Residue swaps at a modelled antibody interface with the spore protein Tlp

The target is the small acid-soluble spore protein Tlp from Alkalicoccobacillus, and the binder is an antibody Fv. The site poses a problem of mixed chemistry. Two helices and the loop between them present acidic and basic side chains close together, with several histidines and only a few greasy residues among them. A binder must therefore match charge to charge while still finding apolar surface to cover. No binding was measured: both the structures and the effects described here are computed by a prediction model.

Residues are numbered sequentially along each chain.

Target sequence: MANPDNRTDNAQKIKEIINHTEQKINETEHFIAAHGDEMDDHDKQDITDKNKRRETSINSLRHEIEDES

Starting binder, heavy then light chain: VH: QVQLVQSGAEVKETGESLNISCKVSGNSLKDDSISWVRQMPGNGLEWMGRIIPENSNTNYRPSFQGHVTISADKSTSTAYLQWRSLKASDTAMYYCARGLLIETRRRILYGPILIWGQGTMVTVSS VL: EIVMTQSPLTLPVTPGAPASISCRSSQSLLDIYGMTFLDWYLQKPGQSPQLLIYLVSARYSGVPDRFSGSGSGTDFTLKISRVEAEDVGVYYCMQNGNLPDFGQGTRLEIK

Backbone model:
Amino acid sequence: MANPDNRTDNAQKIKEIINHTEQKINETEHFIAAHGDEMDDHDKQDITDKNKRRETSINSLRHEIEDES
Amino acid sequence: QVQLVQSGAEVKETGESLNISCKVSGNSLKDDSISWVRQMPGNGLEWMGRIIPENSNTNYRPSFQGHVTISADKSTSTAYLQWRSLKASDTAMYYCARGLLIETRRRILYGPILIWGQGTMVTVSS
Amino acid sequence: EIVMTQSPLTLPVTPGAPASISCRSSQSLLDIYGMTFLDWYLQKPGQSPQLLIYLVSARYSGVPDRFSGSGSGTDFTLKISRVEAEDVGVYYCMQNGNLPDFGQGTRLEIK
């Protein structure tokens, strides 16, 4: 039978991944805000598109935590 | 908040090898740039090199090229600074630090150093 | 390698007074895409460095608005409008183009 601590550790690992991903979104948004007018529009779009994928990933991970708790 | 936790202080002799570590909380090195910074006693900060752990791309300041090795293990979310043979002049505080990394179709942007480890004191006696 | 020269190297300041730290680079930091990667870090006594300002003038999260950065090309300045006791430490500028270079540091002291 699975070790009960594995489920607690898994949820904690997922929460940490969510926190890292949220921090990366925040860091890149602040970077764009600081110098967005000086950045190429294609570079800004690439960053924005990646942040949309990060948000999708966060939402999926949050649902996974609810299923495991 | 992401944190960088470094291995403990080291007391070594010249000629010995050493590997010090930097664990990044959250088990994710995706989209990270990890730098190592030296601070000799009573002196300023000196950037040594960095790694992009996702692809192992590594850059060194020329003065450190060949003297140290920077590496990372994604499975443990840990970066390393390694000496094959220590010199007395390697006595210093060593920081690992996470920098903002932005990759676009056109370029890699190295943003500021955002988060610093607590430092590892290395003392090398002859 | 870009040489980053700070002045003064030691800056004694009366509490509540303004402070200004200069950082000069050996070549222009304006890149071909129009960006300037110039950061300021503070190392308080016994602590790791911490980011204050990036991209010349952008304050990092949580940094008080009494800190401001300015400059262009080869000439950059960090200003503290009213120095507080907690501001004591060593201030470093850093260029962060391809291979970072730190300035030699400016030690801010309360006199």

In the starting model, heavy-chain D31 pairs with target K50 and R54, and heavy-chain D32 with K24. Heavy-chain R105 and R106 face the acidic residues D40, D43 and D46. Heavy-chain I102 and light-chain M35, F37 and Y54 gather around target F31. This design is the first template; each mutant below is compared with the template current at that point.

1. The first mutant combines heavy-chain G26Y with light-chain Y54T. G26 only grazes target E16 and H20, whereas Y54 lies against F31. The mutant's complex with the target is predicted to form as readily as the template's, which is retained. Y26 now rests on E16, while T54 has only slight contact with H30. The new contact at E16 may offset the aromatic surface lost from F31.

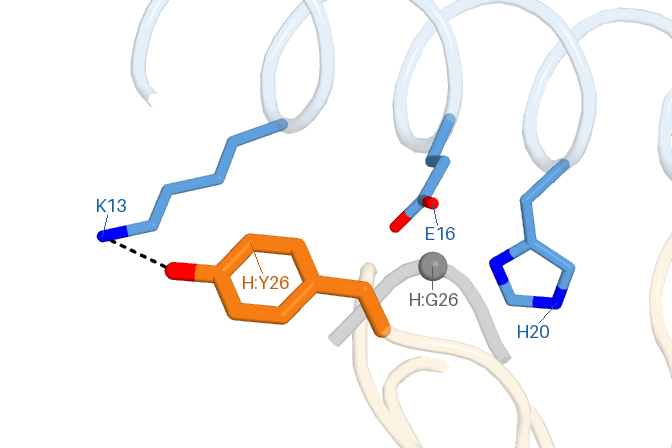
Close-up of heavy-chain G26Y near target K13, E16 and H20, with the old side chain in gray, the new one in orange and target residues in blue. Here and below, any dashes link polar atoms that lie close in one sampled model; a bond that most other predictions lack is treated as absent in the text.

2. Heavy-chain S28I is paired with light-chain A58S. S28 makes slight contact with target H20, and A58 with A34. Predicted affinity, with the template as reference, is maintained, and the template stays. I28 finds no lasting contact, but S58 hydrogen-bonds to H35. Elsewhere, heavy-chain N27 and L29 gain contacts with H20, while the D32 salt bridge to K24 is lost. These gains and losses plausibly cancel.

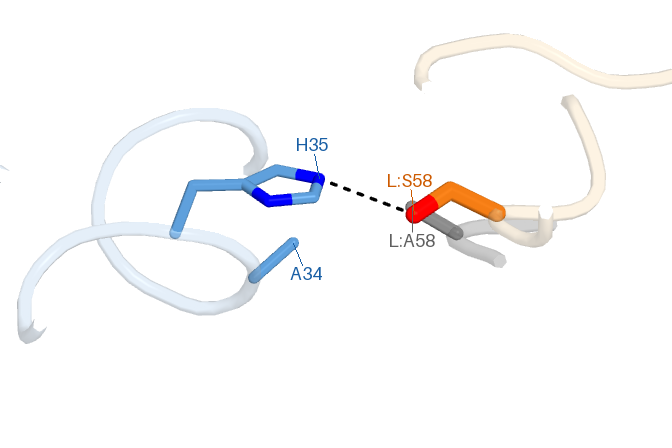
Close-up of light-chain A58S near target A34 and H35.

3. This mutant carries heavy-chain G26S and light-chain L55N. G26 grazes target E16 and H20; L55 covers F31 and H35 and makes a backbone hydrogen bond to H35. The model expects binding to rise, and the mutant becomes the template. S26 now sits against H20, and N55 hydrogen-bonds to H35 while giving up F31. Small polar side chains probably suit these histidines, though the two swaps cannot be credited separately.

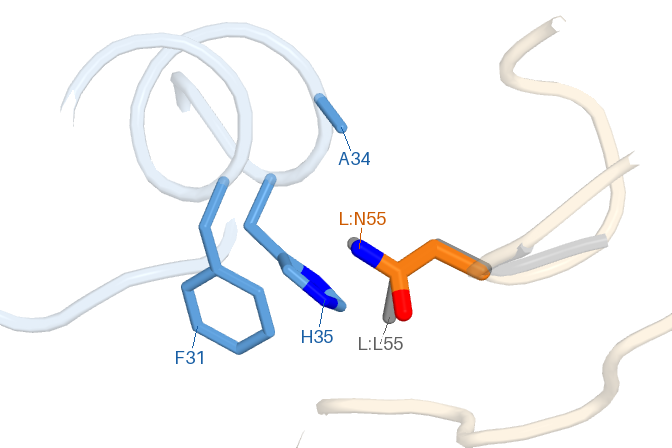
Close-up of light-chain L55N near target F31, A34 and H35.

4. The swaps are heavy-chain T104V with light-chain G34R and Y54W. T104 hydrogen-bonds to target D43 and also touches D46; G34 grazes E38; Y54 covers A34 and hydrogen-bonds to the backbone of H30. The predicted binding call is a loss, and the template stays. V104 keeps its packing and adds I47, but has no hydrogen bond. R34 remains peripheral, and W54 spreads over H30, F31 and A34. One likely cost is that valine cannot hydrogen-bond to D43 through its side chain.

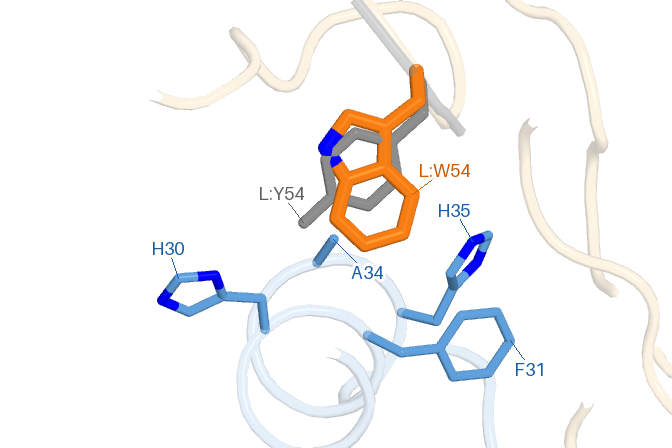
Close-up of light-chain Y54W near target H30, F31, A34 and H35.

5. Heavy-chain R98Y and L100I are joined by light-chain N55T. R98 forms a salt bridge with target E27 but also lies near K24, which has the same charge. L100 covers F31, and N55 hydrogen-bonds to H35. The mutant's complex is predicted to form more readily, and it becomes the template. Y98 only grazes K24, I100 settles on K24 and E27, and T55 packs against A34 and H35. Relief of the repulsion at K24 may outweigh the lost salt bridge, although three swaps share the result.

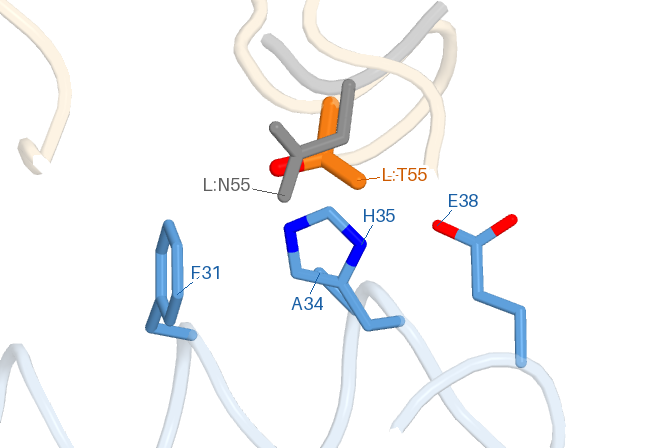
Close-up of light-chain N55T near target F31, A34, H35 and E38.

6. The next mutant is heavy-chain K30Y/D31Q/R105K. K30 makes a backbone hydrogen bond to target K24, D31 pairs with K50 and R54, and R105 holds D46 through a salt bridge, packing and a backbone hydrogen bond. Predicted affinity decreases sharply, and the template stays. Y30 has no steady contact, Q31 merely grazes K24, and K105 keeps all but the salt bridge. Neutral glutamine cannot replace the charge pairing of D31, which probably contributes to the loss; the three shares remain unseparated.

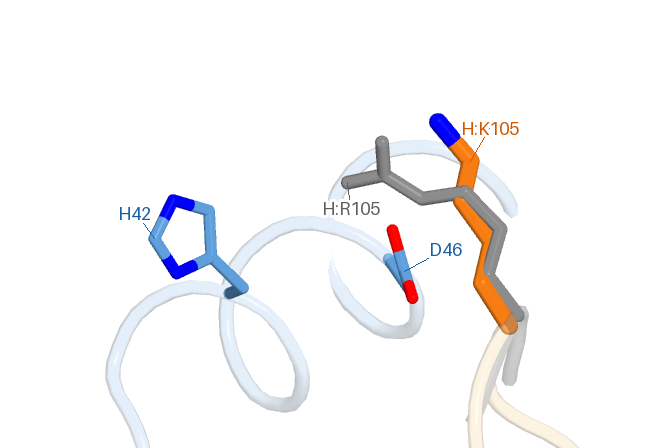
Close-up of heavy-chain R105K near target H42 and D46.

7. Heavy-chain D32N/L114Y changes one charged and one greasy position. D32 forms a salt bridge with target K24, and L114 packs against E27. For this mutant, the model expects binding to fall steeply, so the template is retained. N32 has no steady contact, while Y114 still covers E27. The missing negative charge opposite K24 is a reasonable suspect, but the tyrosine is not cleared.

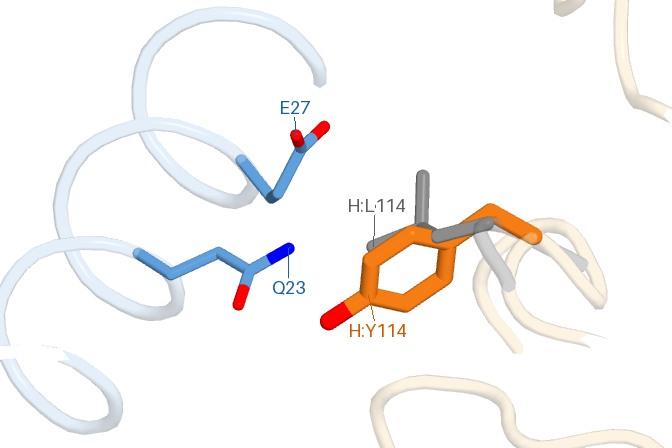
Close-up of heavy-chain L114Y near target Q23 and E27.

8. D32N returns, now with heavy-chain G111A. D32 again starts from its salt bridge with target K24, and G111 grazes F31. The predicted binding call is a large loss, and the template stays. Neither new residue keeps a steady contact. New salt bridges form from heavy-chain E103 to K50 and from R107 to D43, but T104 loses its hydrogen bond to D43 and L114 leaves E27. With a different partner, D32N again accompanies a steep fall, which strengthens the inference that K24 wants an acid.

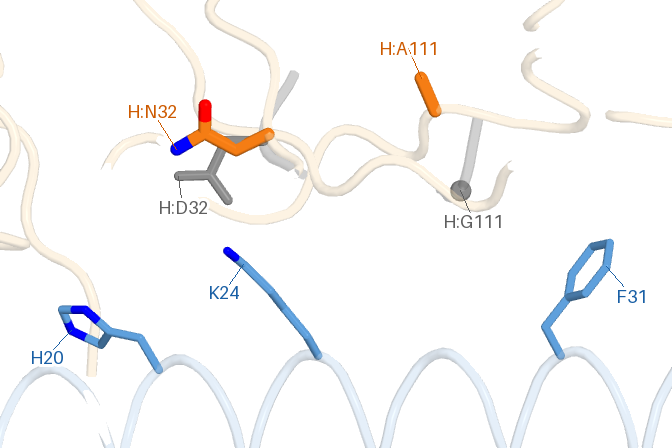
Close-up of heavy-chain D32N and G111A near target H20, K24 and F31.

9. Heavy-chain Y98F is combined with light-chain A58Y. Y98 grazes target K24, and A58 grazes A34. The mutant's complex is predicted to form far less readily, and the template stays. Yet F98 now packs against H20 and Y58 against A34; the losses are heavy-chain P112 from F31 and light-chain M35 from M39. The contacts do not convincingly explain so large a drop.

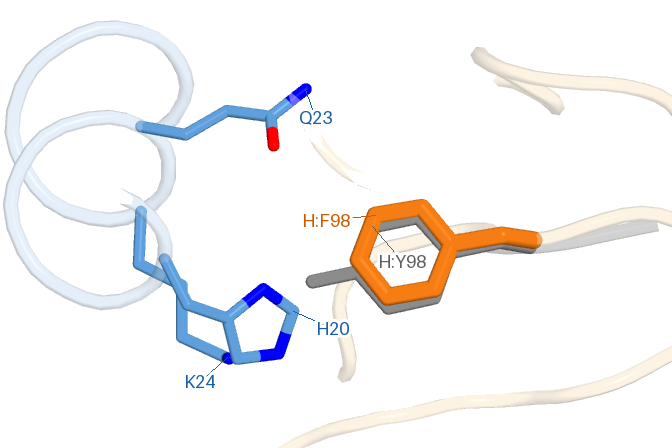
Close-up of heavy-chain Y98F near target H20, Q23 and K24.

10. Three swaps come together: heavy-chain I52V and L109F, and light-chain A58S. I52 has no steady target contact, L109 grazes F31, and A58 grazes A34. Predicted affinity is maintained relative to the template, which stays. F109 now covers F31 and D43, while V52 and S58 behave much like their predecessors. Heavy-chain P112 comes away from F31, which may offset the added aromatic contact.

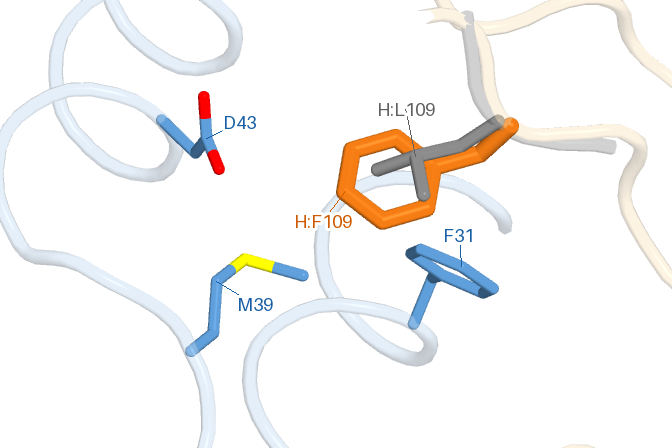
Close-up of heavy-chain L109F near target F31, M39 and D43.

11. Heavy-chain L114S is paired with light-chain M35Y. L114 packs against target E27, and M35 covers H35, E38 and M39. The model expects binding to fall steeply, and the template stays. S114 only grazes Q23 and E27. Y35 gains a hydrogen bond to D43 but gives up E38, and heavy-chain I100 and P112 lose E27 and F31 respectively. Serine's short side chain offers less surface than leucine, a plausible part of the cost.

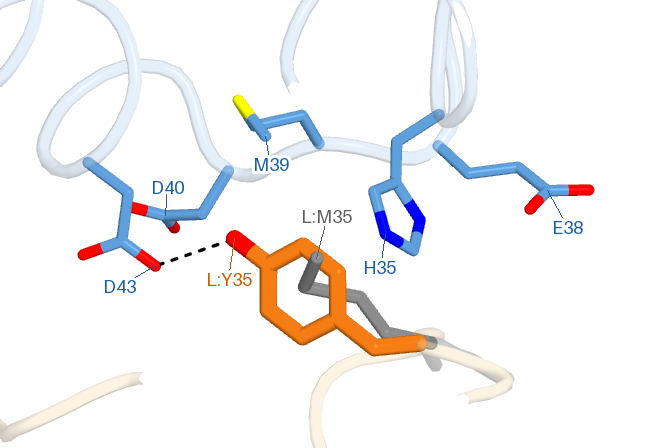
Close-up of light-chain M35Y near target H35, E38, M39, D40 and D43.

12. This mutant is heavy-chain S28I/I102V. S28 has no steady contact in the template, whereas I102 sits among target T28, F31 and I47. The predicted binding call is a large loss, and the template stays. The model does not settle on a reliable placement, so new contacts cannot be read. S28I was neutral earlier alongside another swap, in an earlier template, so suspicion leans towards valine's smaller apolar surface.

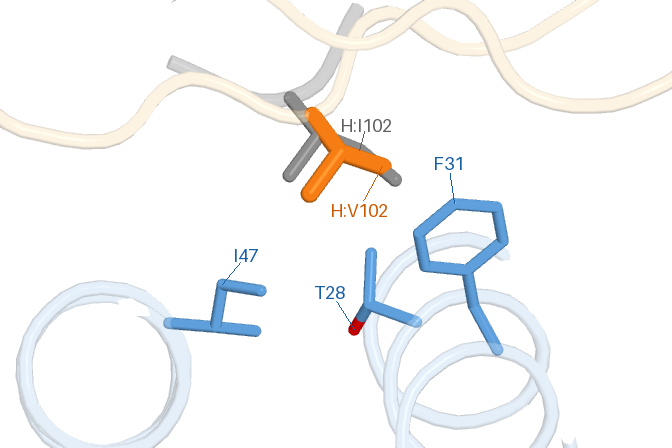
Close-up of heavy-chain I102V near target T28, F31 and I47.

13. Heavy-chain R106L and L114I are combined with light-chain F37L. R106 forms a salt bridge with target D40, L114 packs against E27, and F37 covers F31 and H35. The mutant's complex is predicted to form far less readily, and the template stays. Again the modelled pose is too uncertain to interpret. Leucine cannot pair with an acid as arginine does, a likely contributor, but the three effects are not isolated.

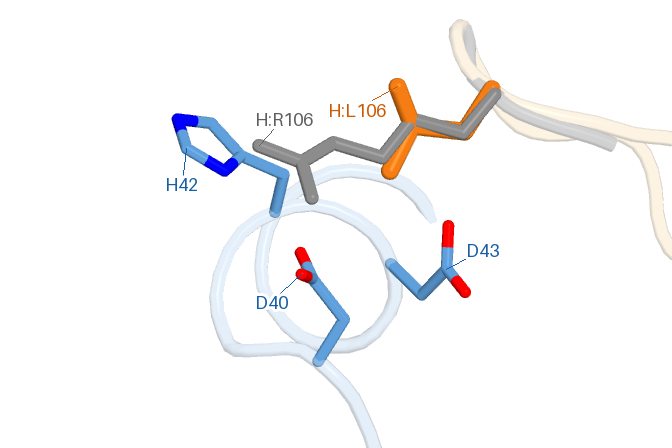
Close-up of heavy-chain R106L near target D40, H42 and D43.

14. Heavy-chain S33V/L109F brings back one earlier swap with a new partner. S33 has no steady target contact, and L109 grazes F31. Predicted affinity increases, and the mutant becomes the template. V33 still touches nothing steadily; F109 covers F31 and D43, and heavy-chain R106 now also packs against D43. An aromatic side chain plausibly suits F31, but L109F was neutral in other company, so V33 may matter in a way the contacts do not show.

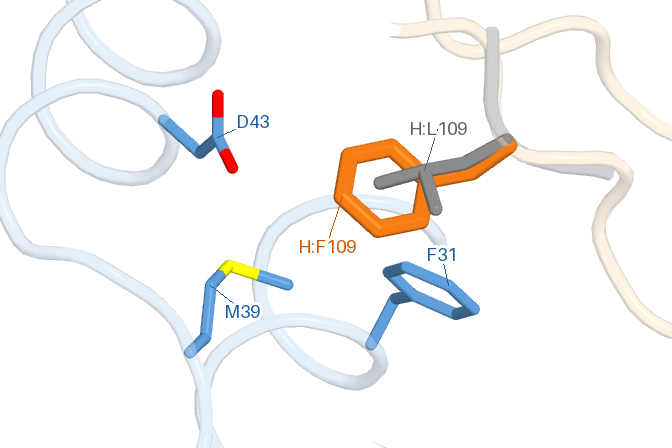
Close-up of heavy-chain L109F near target F31, M39 and D43.

15. Heavy-chain K30Y and F109V are joined by light-chain F37T. K30 makes a backbone hydrogen bond to target K24, F109 covers F31 and D43, and F37 covers F31 and H35. For this mutant, the model expects binding to fall, and the template stays. Y30 keeps the backbone hydrogen bond, V109 retains only F31, and T37 merely grazes H35. Losing two aromatic rings near F31 probably hurts, though their shares are unknown.

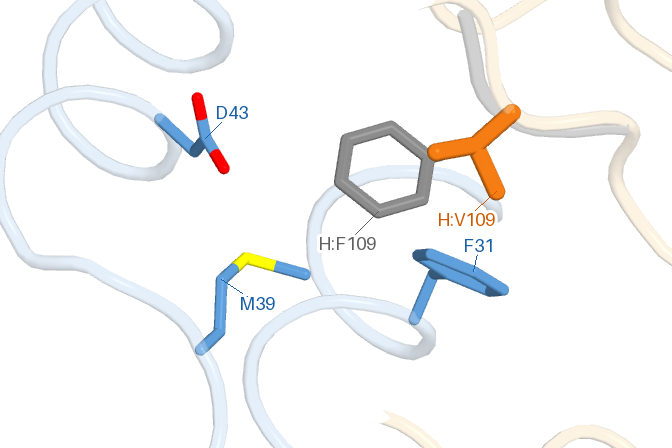
Close-up of heavy-chain F109V near target F31, M39 and D43.

16. Heavy-chain I102L is combined with light-chain A58V and Y60G. I102 sits among target T28, F31 and I47; A58 grazes A34, and Y60 grazes E27. The predicted binding call is a large loss, and the template stays. L102 keeps T28 and I47 but leaves F31, V58 packs against H30 and A34, and G60 touches nothing steadily. Leucine matches isoleucine in size and polarity, so its different shape may be what costs it F31.

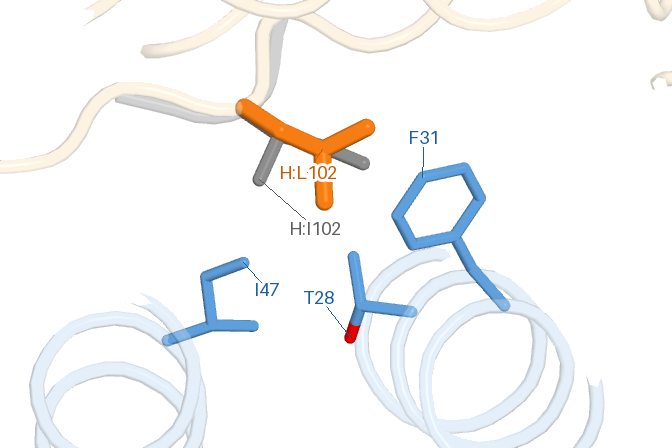
Close-up of heavy-chain I102L near target T28, F31 and I47.

The best design overall is the mutant of paragraph 14, which carries heavy-chain G26S, S33V, R98Y, L100I and L109F with light-chain L55T. It is predicted to bind far better than the starting design.

Final binder, heavy then light chain: VH: QVQLVQSGAEVKETGESLNISCKVSSNSLKDDVISWVRQMPGNGLEWMGRIIPENSNTNYRPSFQGHVTISADKSTSTAYLQWRSLKASDTAMYYCAYGILIETRRRIFYGPILIWGQGTMVTVSS VL: EIVMTQSPLTLPVTPGAPASISCRSSQSLLDIYGMTFLDWYLQKPGQSPQLLIYTVSARYSGVPDRFSGSGSGTDFTLKISRVEAEDVGVYYCMQNGNLPDFGQGTRLEIK

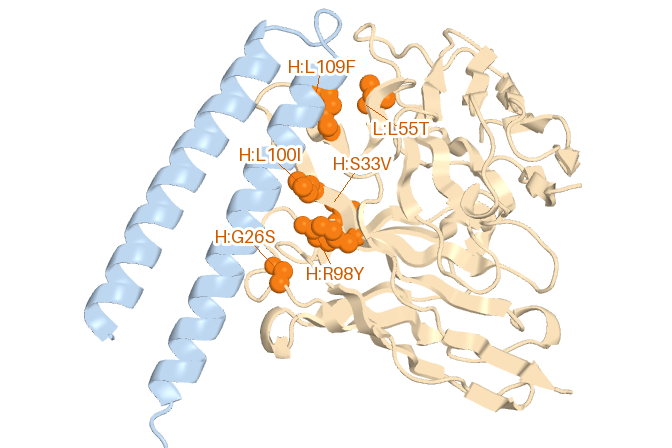
The whole final complex, with the target in pale blue, the binder in pale orange and the side chains that differ from the start as orange spheres.

What this target wants, as far as the predictions show, is charge complementarity around a small apolar centre. They favor acids at heavy-chain 31 and 32, facing target K50, R54 and K24; D32N accompanies a steep loss twice. They favor arginine at heavy-chain 105 and 106, opposite D46, D40 and D43, and threonine at 104, which can hydrogen-bond to D43. Around F31, isoleucine at heavy-chain 102 looks exacting, since both valine and leucine appear in large losses. Phenylalanine at heavy-chain 109 and light-chain 37 is the favored aromatic cover, although the gain at 109 depends on its company. Leucine at heavy-chain 114 and methionine at light-chain 35 are best left alone. Beside H35, a small polar residue at light-chain 55 serves well: asparagine and then threonine both arrive with gains. At heavy-chain 98, tyrosine is favored over arginine, which crowds K24, and over phenylalanine, for reasons the contacts leave open. Light-chain 58 accepts serine, but valine and tyrosine there appear only in large losses. The main things to avoid are neutralizing a paired charge, placing a positive charge near K24, and trimming the side chains that cover F31. Most of these swaps were modelled in combination, so each lesson is a preference to test, not a rule.